# Editing an antibody against an ABM domain protein

A single methionine sits among the alanines, leucines, prolines and charged residues of a helical patch on our target, an ABM domain-containing protein from Pseudomonadaceae. The binder is an antibody Fv. Every structure here, and every judgment that an edit strengthens, weakens or preserves binding, is computed rather than measured.

Target sequence: MNQAVRVVALLQAREGRAAEVERLLLACVQPSRAEDGCLSYVLHRSLDEAGRFVFVERWADRDAIERHRRMPHYRAMADAVADLLADRQVFLLEELPAASLSPVDPEPTRPHEE

Starting design: VH: QVQLQESGPGLVKPSETLSLTCTVSGFSVSDYSNHWVRQAPGKGLEWLGVIEDDGDTSYNTPFTSRLTISVDTSKNQFSLKLSSVTAADTAVYYCARRGSGAFDHWGQGTLVTVSS VL: EIVLTQSPDFQSVTPKEKVTITCRASQSIYVFLHWYQQKPDQSPKLLIKHAITLESGIPSRFSGSGSGTDFTLTINSLEAEDAATYYCQQNYEKPWTFGQGTKLEIK

Folding the sequences together gives this model.
Amino acid sequence: MNQAVRVVALLQAREGRAAEVERLLLACVQPSRAEDGCLSYVLHRSLDEAGRFVFVERWADRDAIERHRRMPHYRAMADAVADLLADRQVFLLEELPAASLSPVDPEPTRPHEE
Amino acid sequence: QVQLQESGPGLVKPSETLSLTCTVSGFSVSDYSNHWVRQAPGKGLEWLGVIEDDGDTSYNTPFTSRLTISVDTSKNQFSLKLSSVTAADTAVYYCARRGSGAFDHWGQGTLVTVSS
Amino acid sequence: EIVLTQSPDFQSVTPKEKVTITCRASQSIYVFLHWYQQKPDQSPKLLIKHAITLESGIPSRFSGSGSGTDFTLTINSLEAEDAATYYCQQNYEKPWTFGQGTKLEIK
């Protein structure tokens, strides 16, 4: 089973540039969703911090993310916002399955081997 | 304070190589994508190619076999060489910087005439 | 390659008139279209970036609109100094391309 990769990108617009940044980031959403290997691609605005934007993304694998970063819409957006952002952080993430913490035997007369 | 200026010979013979240099000030050539654009007399603007801030190059399709764009960071310059020129290559040649996706600063342009 | 088609090619205009120039892209370029002004014997000057954003130092009589495939440059009250050729340009996908130009002359 291919391991889906999650991406969280945190972007902070410079003061007074939030509306411009938002419009440019939104232009990237539809073309990104149309890419092979894009499972989800959602832009969010922070409720707490003015000018804070967050992409939450899911990709089929790392190759899909690599292809995404070479796409015209990604490069056009990245170039357009480069001097409008005060900060940008990108996290590639692997989901930690909670099932690995479930009890193995509900009747623990003796433990499973550890 | 940002400035770009083209320099090079204004006359080139057919079949020879057109060579131009763009000298920049107010920014480092290594911090921006730097482009060449030309304009034949009485015609529109034509994008020739780019040298990116990481040194990667891309050329417009008709020029891929004839065009070389290079950079000299120690002199804060980038250059154009166009081989095997014909009269169709007669144009004003501009260097330009790309900032925030657009060509925000241009050189004054230099006319290059290809004449036998 | 993305073709940009401007309309009109040429327009003779009276000062203080409202002028509209259109640019149509052969495919969606979303908002990645820019407008330049070129006066005779001068280099191009950036007016508007990303369809609607006025460049610093450009008079407010200039405005841009549109997205996708259809874009418009508007000059709300034309001044004599606005006599020039106007170009749209896209940087959505290489090769970068320009429209063929729209020449404005003053009557």

Binder residues carry H: for the heavy chain or L: for the light chain, and target residues have no prefix. Numbering is sequential along each chain. Each mutant is made from, and compared with, the best design so far, called the working design.

## L:p.Val31Ile

Problem: L:Val31, in CDR-L1, only grazes Arg23, Leu24 and Ala27. With isoleucine here, is binding tightened or loosened?

Solution: Tightened, by prediction, and the edit is kept. Isoleucine packs against all three residues, and framework residue L:Lys49 gains a salt bridge with Glu20. The extra carbon probably fills a small gap.

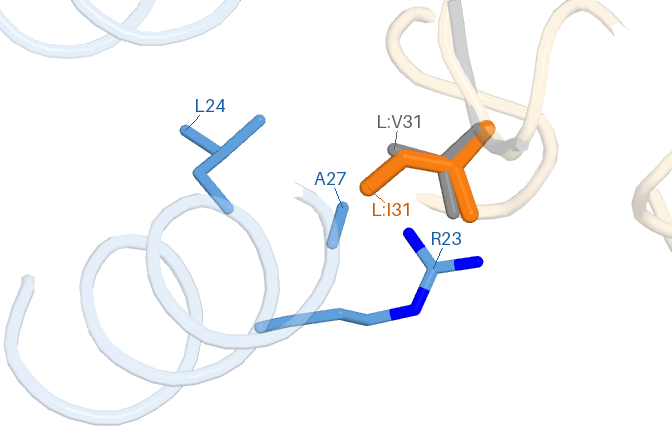
L:p.Val31Ile, with the old side chain gray, the new one orange, and target residues Arg23, Leu24 and Ala27 blue. Dashes in these pictures mark polar contacts in a single prediction; the text follows the consensus of the predictions, so the two can differ.

## H:p.Gly101Phe

Problem: H:Gly101, in CDR-H3, lightly touches Asp79 and Ala80. Is binding lost with phenylalanine?

Solution: Yes, predicted binding declines sharply, so glycine stays. The mutant cannot be placed reliably on the target. There may be no room for a ring where the loop meets the helix.

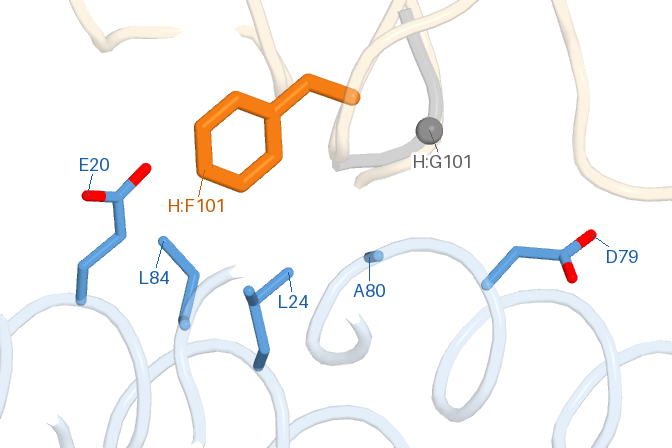
H:p.Gly101Phe with Leu24, Asp79, Ala80 and Leu84.

## L:p.Trp96Phe

Problem: L:Trp96, in CDR-L3, just brushes Asp79. Does the phenylalanine mutant retain, exceed or fall short of the working design's binding?

Solution: It is predicted to exceed it, and the edit carries forward. The smaller ring makes no lasting contact with the target, so the contacts do not explain the gain.

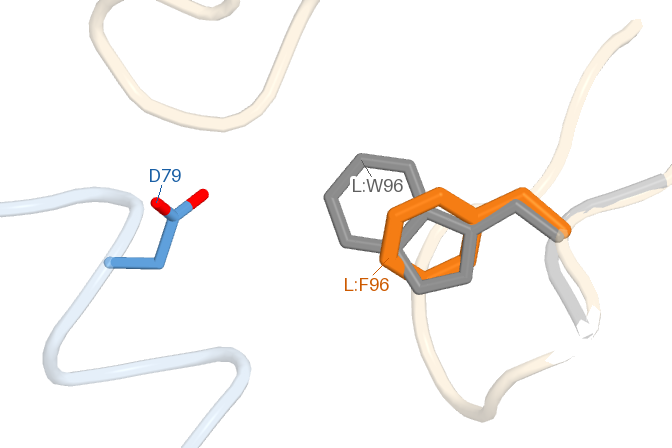
L:p.Trp96Phe with Asp79.

## L:p.His50Glu

Problem: L:His50, in CDR-L2, rests on Leu24 and Ala80 while its backbone hydrogen-bonds to Arg23. Does glutamate tighten or loosen binding?

Solution: It loosens modelled binding, so histidine stays. Glutamate keeps the Arg23 and Leu24 contacts but loses Ala80 and lies close to Glu20. Repulsion between the two acids is a likely cost.

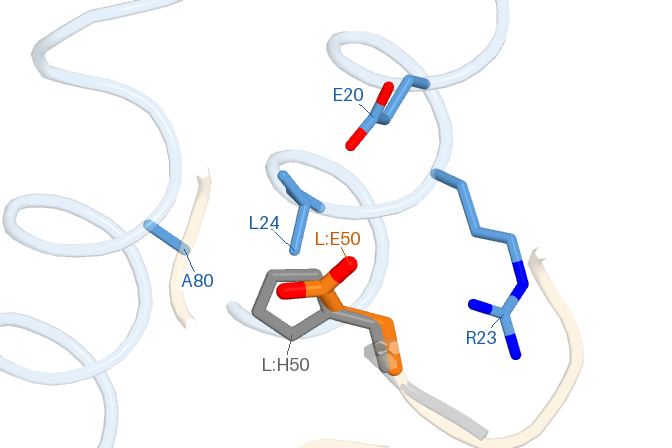
L:p.His50Glu with Glu20, Arg23, Leu24 and Ala80.

## L:p.Phe32Ile

Problem: L:Phe32, in CDR-L1, lies against Ala27, Ala76 and Met77. Is binding lost with isoleucine?

Solution: Yes, computed binding falls steeply, and the edit is dropped. No dependable bound structure emerges. Isoleucine is also hydrophobic, but it probably cannot span this patch as the broad ring does.

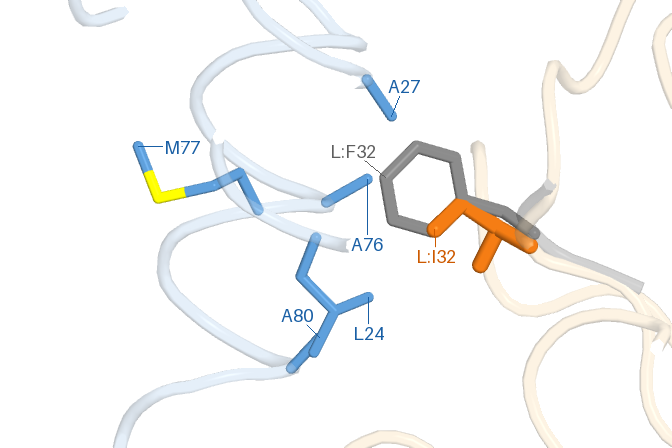
L:p.Phe32Ile with Ala27, Ala76 and Met77.

## H:p.Gly99His

Problem: H:Gly99, in CDR-H3, makes only glancing contact with Asp83. Does the histidine mutant match, exceed or fall short of the working design?

Solution: It falls short in predicted binding and is set aside. Histidine packs against Asp83 and hydrogen-bonds to it, but neighboring H:Ser100 loses both of its hydrogen bonds to that residue. The trade appears unfavorable.

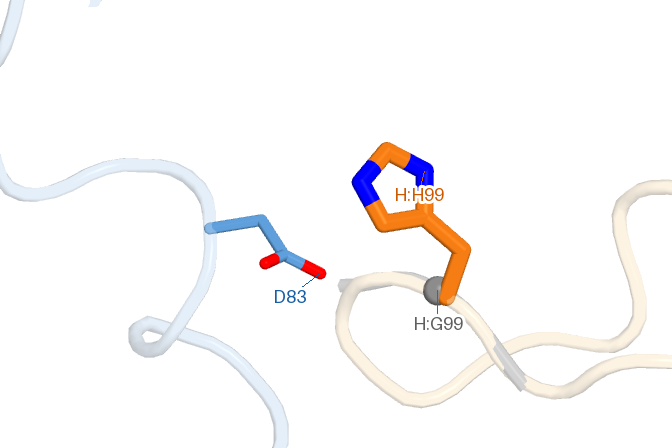
H:p.Gly99His with Asp83.

## H:p.Ser100Phe

Problem: H:Ser100, in CDR-H3, hydrogen-bonds to Asp83 through both backbone and side chain. With phenylalanine, is binding tightened or loosened?

Solution: Greatly loosened, by prediction, so serine stays. The ring lies against Asp83 and Leu84, but both hydrogen bonds disappear. Nonpolar contact seems a poor substitute beside a charged carboxylate.

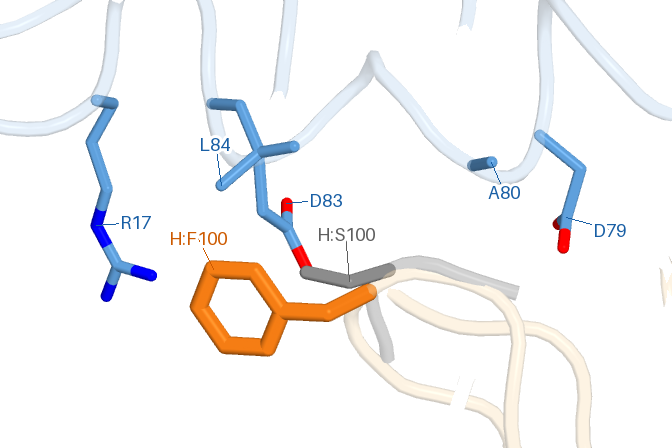
H:p.Ser100Phe with Ala80, Asp83 and Leu84.

## H:p.Ser100Val

Problem: Valine now replaces the same H:Ser100, with its two bonds to Asp83. Is binding lost?

Solution: Yes, modelled binding drops heavily, and the edit is discarded. The complex is too uncertain to read contacts from. Since even a small nonpolar residue fares badly, serine's hydroxyl probably matters.

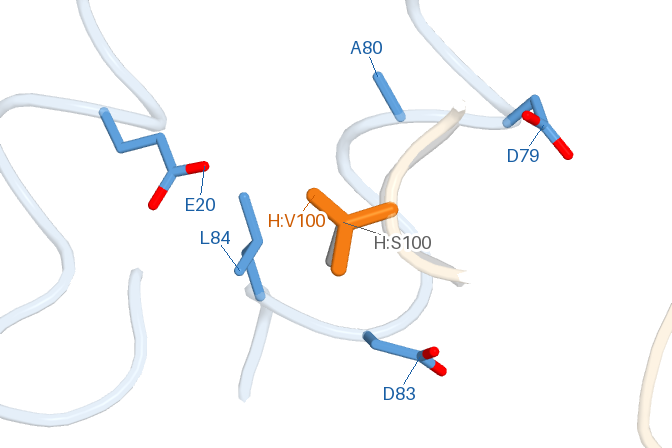
H:p.Ser100Val with Ala80, Asp83 and Leu84.

## H:p.Arg98Tyr

Problem: H:Arg98, in CDR-H3, leans on Asp79 and forms a salt bridge with it. Does the tyrosine mutant retain, exceed or fall short of the working design's binding?

Solution: It is predicted to fall far short, so arginine stays. Tyrosine finds no stable target contact. The likely cost is the salt bridge, which a neutral ring cannot supply.

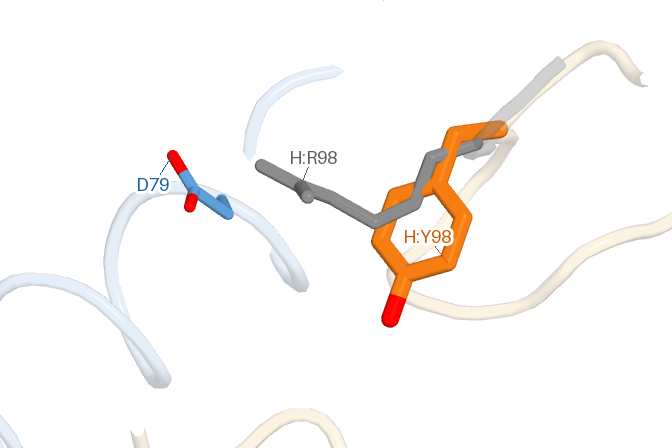
H:p.Arg98Tyr with Asp79.

## L:p.Glu93Phe

Problem: L:Glu93, in CDR-L3, sits against Pro72. Does phenylalanine tighten or loosen binding?

Solution: It loosens computed binding and is not kept. The ring still meets Pro72, but H:Arg98 loses its packing against Asp79, so the cost may be indirect.

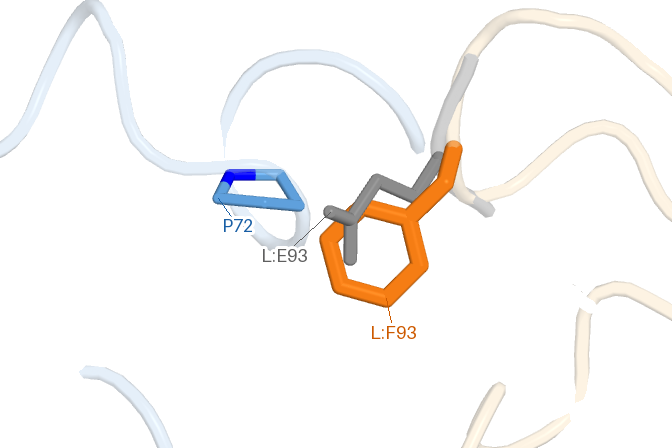
L:p.Glu93Phe with Pro72.

## L:p.Lys94Glu

Problem: L:Lys94, in CDR-L3, has no persistent contact with the target. Is binding lost when glutamate reverses its charge?

Solution: No, predicted binding is about the same, and the working design keeps lysine. Glutamate does not engage the target either, which probably explains why the charge matters little.

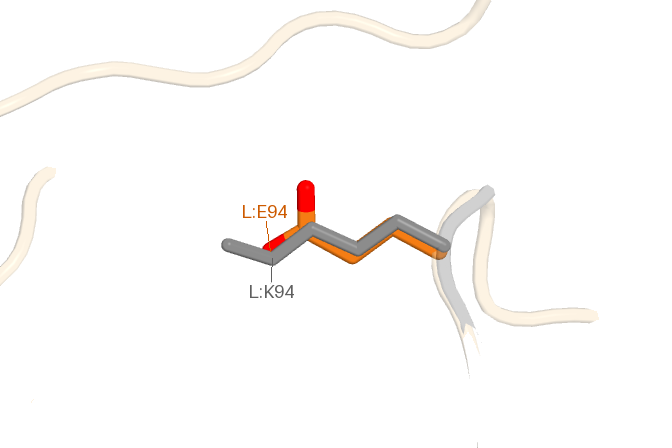
L:p.Lys94Glu, with no target residue near enough to draw.

## H:p.Gly101Ala

Problem: Alanine adds a methyl group to H:Gly101, which skims Asp79 and Ala80. Does this mutant match, exceed or fall short of the working design?

Solution: It falls far short in modelled binding, and glycine stays. No reliable placement is found. With alanine and phenylalanine both disfavored, the position may lack room for any side chain, or need a backbone shape that only glycine adopts easily.

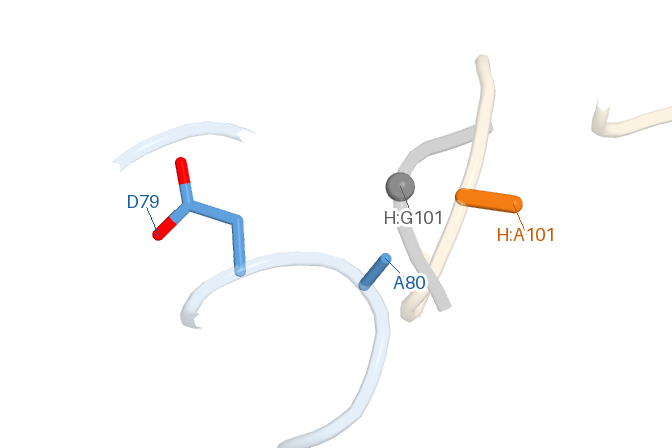
H:p.Gly101Ala with Asp79 and Ala80.

## L:p.Tyr92Gln

Problem: L:Tyr92, in CDR-L3, rests against Pro72 and His73. With glutamine, is binding tightened or loosened?

Solution: Much loosened, by prediction, so tyrosine stays. The bound arrangement is uncertain. Aromatic rings pack well against proline and histidine, and a flexible amide probably offers a poorer surface.

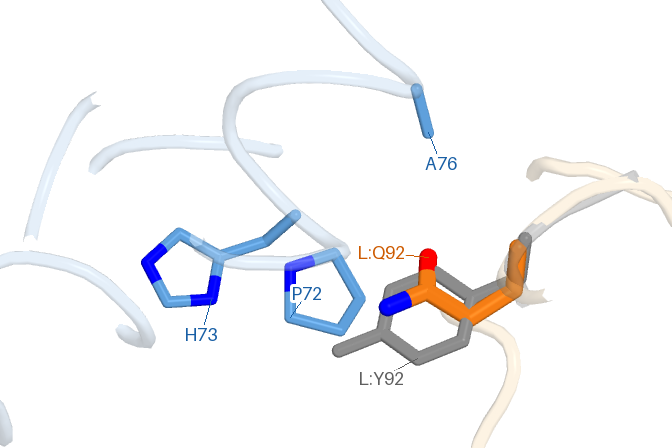
L:p.Tyr92Gln with Pro72, His73 and Ala76.

## H:p.Gly99Tyr

Problem: H:Gly99 still only grazes Asp83. Is binding lost with tyrosine?

Solution: No, predicted binding is gained, and the edit joins the working design. Tyrosine packs against Asp83 and Leu84 and hydrogen-bonds to Arg17. H:Ser100 trades its side-chain bond to Asp83 for one to the backbone of Ala80, while its own backbone still bonds to Asp83. Tyrosine may outdo histidine because it reaches new partners while leaving the serine engaged.

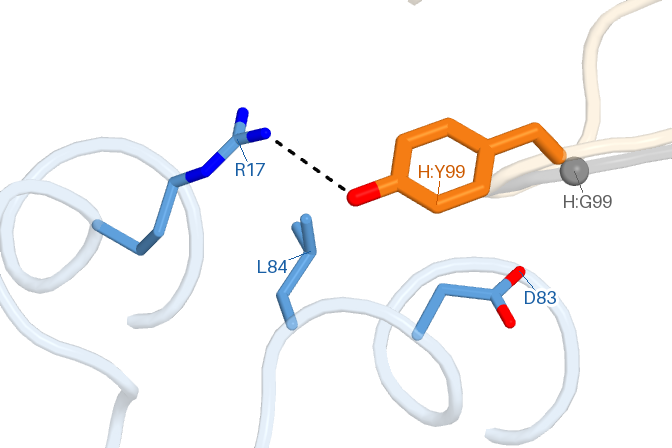
H:p.Gly99Tyr with Arg17, Asp83 and Leu84.

## H:p.Ser100Gln

Problem: H:Ser100 now bonds to Ala80 and Asp83 and packs against Leu84. Does the glutamine mutant retain, exceed or fall short of the working design's binding?

Solution: It is computed to fall far short, so serine stays. Glutamine keeps only the Leu84 contact, and the salt bridge from L:Lys49 to Glu20 is lost. H:Gly101 gains a backbone bond to Asp79 and L:His50 gains packing on Ala80, apparently too little to compensate. Though polar, glutamine is probably too long.

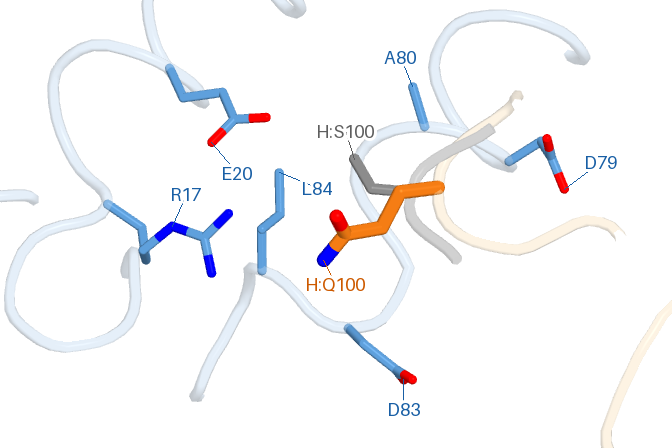
H:p.Ser100Gln with Glu20, Asp79, Ala80, Asp83 and Leu84.

## L:p.Tyr92Gln, revisited

Problem: L:Tyr92 still lies against Pro72 and His73. In the current working design, does glutamine tighten or loosen binding?

Solution: Predicted binding is again greatly loosened, and tyrosine stays. This time the contacts can be read: glutamine touches Pro72 but loses His73. That supports the idea that the ring serves to cover both.

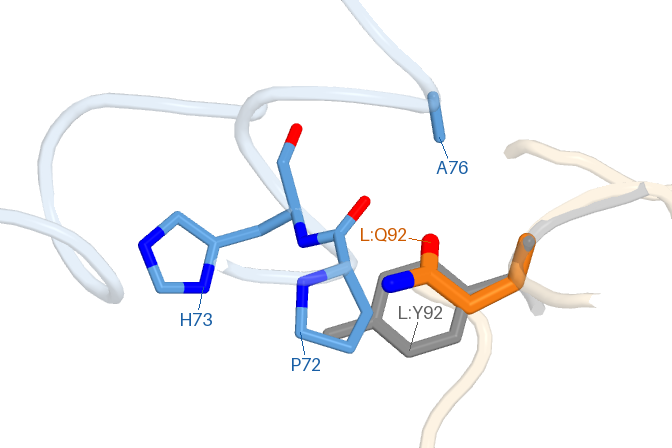
L:p.Tyr92Gln with Pro72, His73 and Ala76.

## H:p.Ser100Phe, revisited

Problem: H:Ser100 contacts Ala80, Asp83 and Leu84 in the current working design. Is binding lost with phenylalanine in this setting?

Solution: Yes, modelled binding again declines steeply, and serine stays. No trustworthy complex emerges. All the replacements tried suggest that this spot suits a short side chain able to hydrogen-bond.

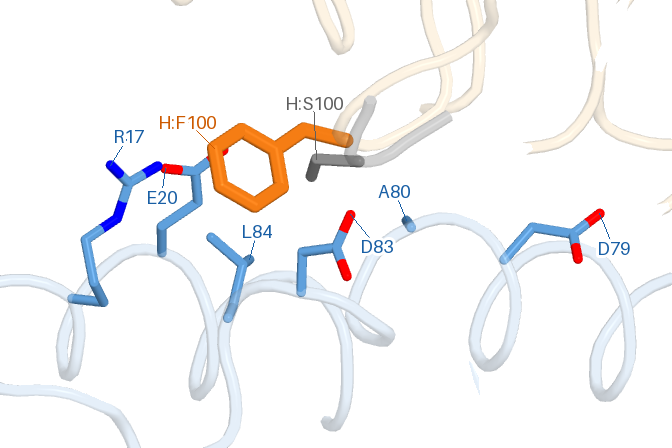
H:p.Ser100Phe with Arg17, Ala80, Asp83 and Leu84.

## L:p.Thr53Ile

Problem: L:Thr53, in CDR-L2, lightly touches Glu20 and Arg23. Does the isoleucine mutant retain, exceed or fall short of the working design's binding?

Solution: It is predicted to retain it, and threonine is left in place. Isoleucine only brushes Arg23, so neither side chain seems to contribute much.

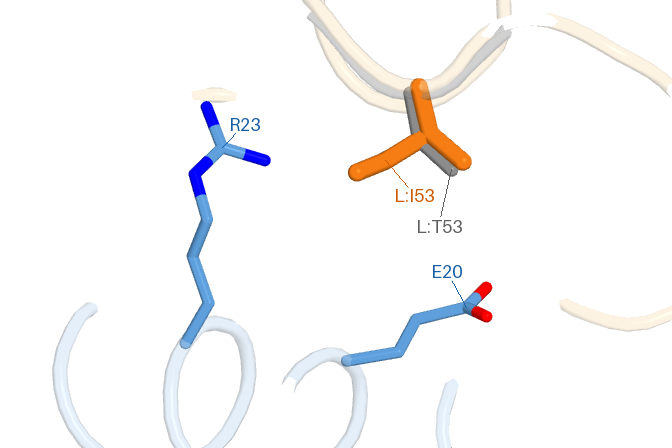
L:p.Thr53Ile with Glu20 and Arg23.

## What this target wants from a binder

The best design carries L:p.Val31Ile + L:p.Trp96Phe + H:p.Gly99Tyr. It is predicted to bind far better than the starting design, and its interface is modelled with confidence.

Final design: VH: QVQLQESGPGLVKPSETLSLTCTVSGFSVSDYSNHWVRQAPGKGLEWLGVIEDDGDTSYNTPFTSRLTISVDTSKNQFSLKLSSVTAADTAVYYCARRYSGAFDHWGQGTLVTVSS VL: EIVLTQSPDFQSVTPKEKVTITCRASQSIYIFLHWYQQKPDQSPKLLIKHAITLESGIPSRFSGSGSGTDFTLTINSLEAEDAATYYCQQNYEKPFTFGQGTKLEIK

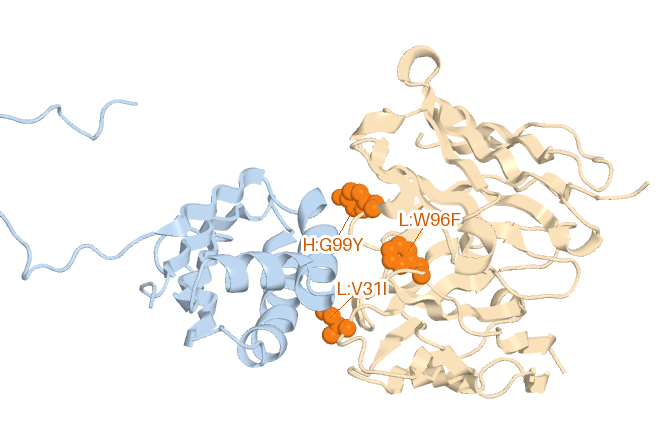
The whole final complex, with the target pale blue, the binder pale orange, and side chains that differ from the start as orange spheres.

In CDR-H3, the predictions favor a positive charge at H:Arg98 to pair with Asp79, and a hydroxyl-bearing ring at H:Tyr99 to cover Asp83 and Leu84 and reach Arg17. They then favor two small residues: H:Ser100, which hydrogen-bonds to Ala80 and Asp83, and H:Gly101, with no side chain.

On the light chain, they favor well-fitted nonpolar surfaces: L:Ile31 against Arg23, Leu24 and Ala27, the ring of L:Phe32 across Ala27, Ala76 and Met77, and the ring of L:Tyr92 over Pro72 and His73. L:Phe96 is preferred to tryptophan for reasons the contacts leave open, while L:Thr53 and L:Lys94 each tolerate the one replacement tried.

The predictions argue against enlarging H:Ser100 or H:Gly101, removing the charge of H:Arg98, giving up the rings of L:Phe32 or L:Tyr92, and replacing L:His50 with an acid near Glu20. They also disfavor histidine at H:99 and phenylalanine at L:93, each of which touches the target while another binder residue loses contacts.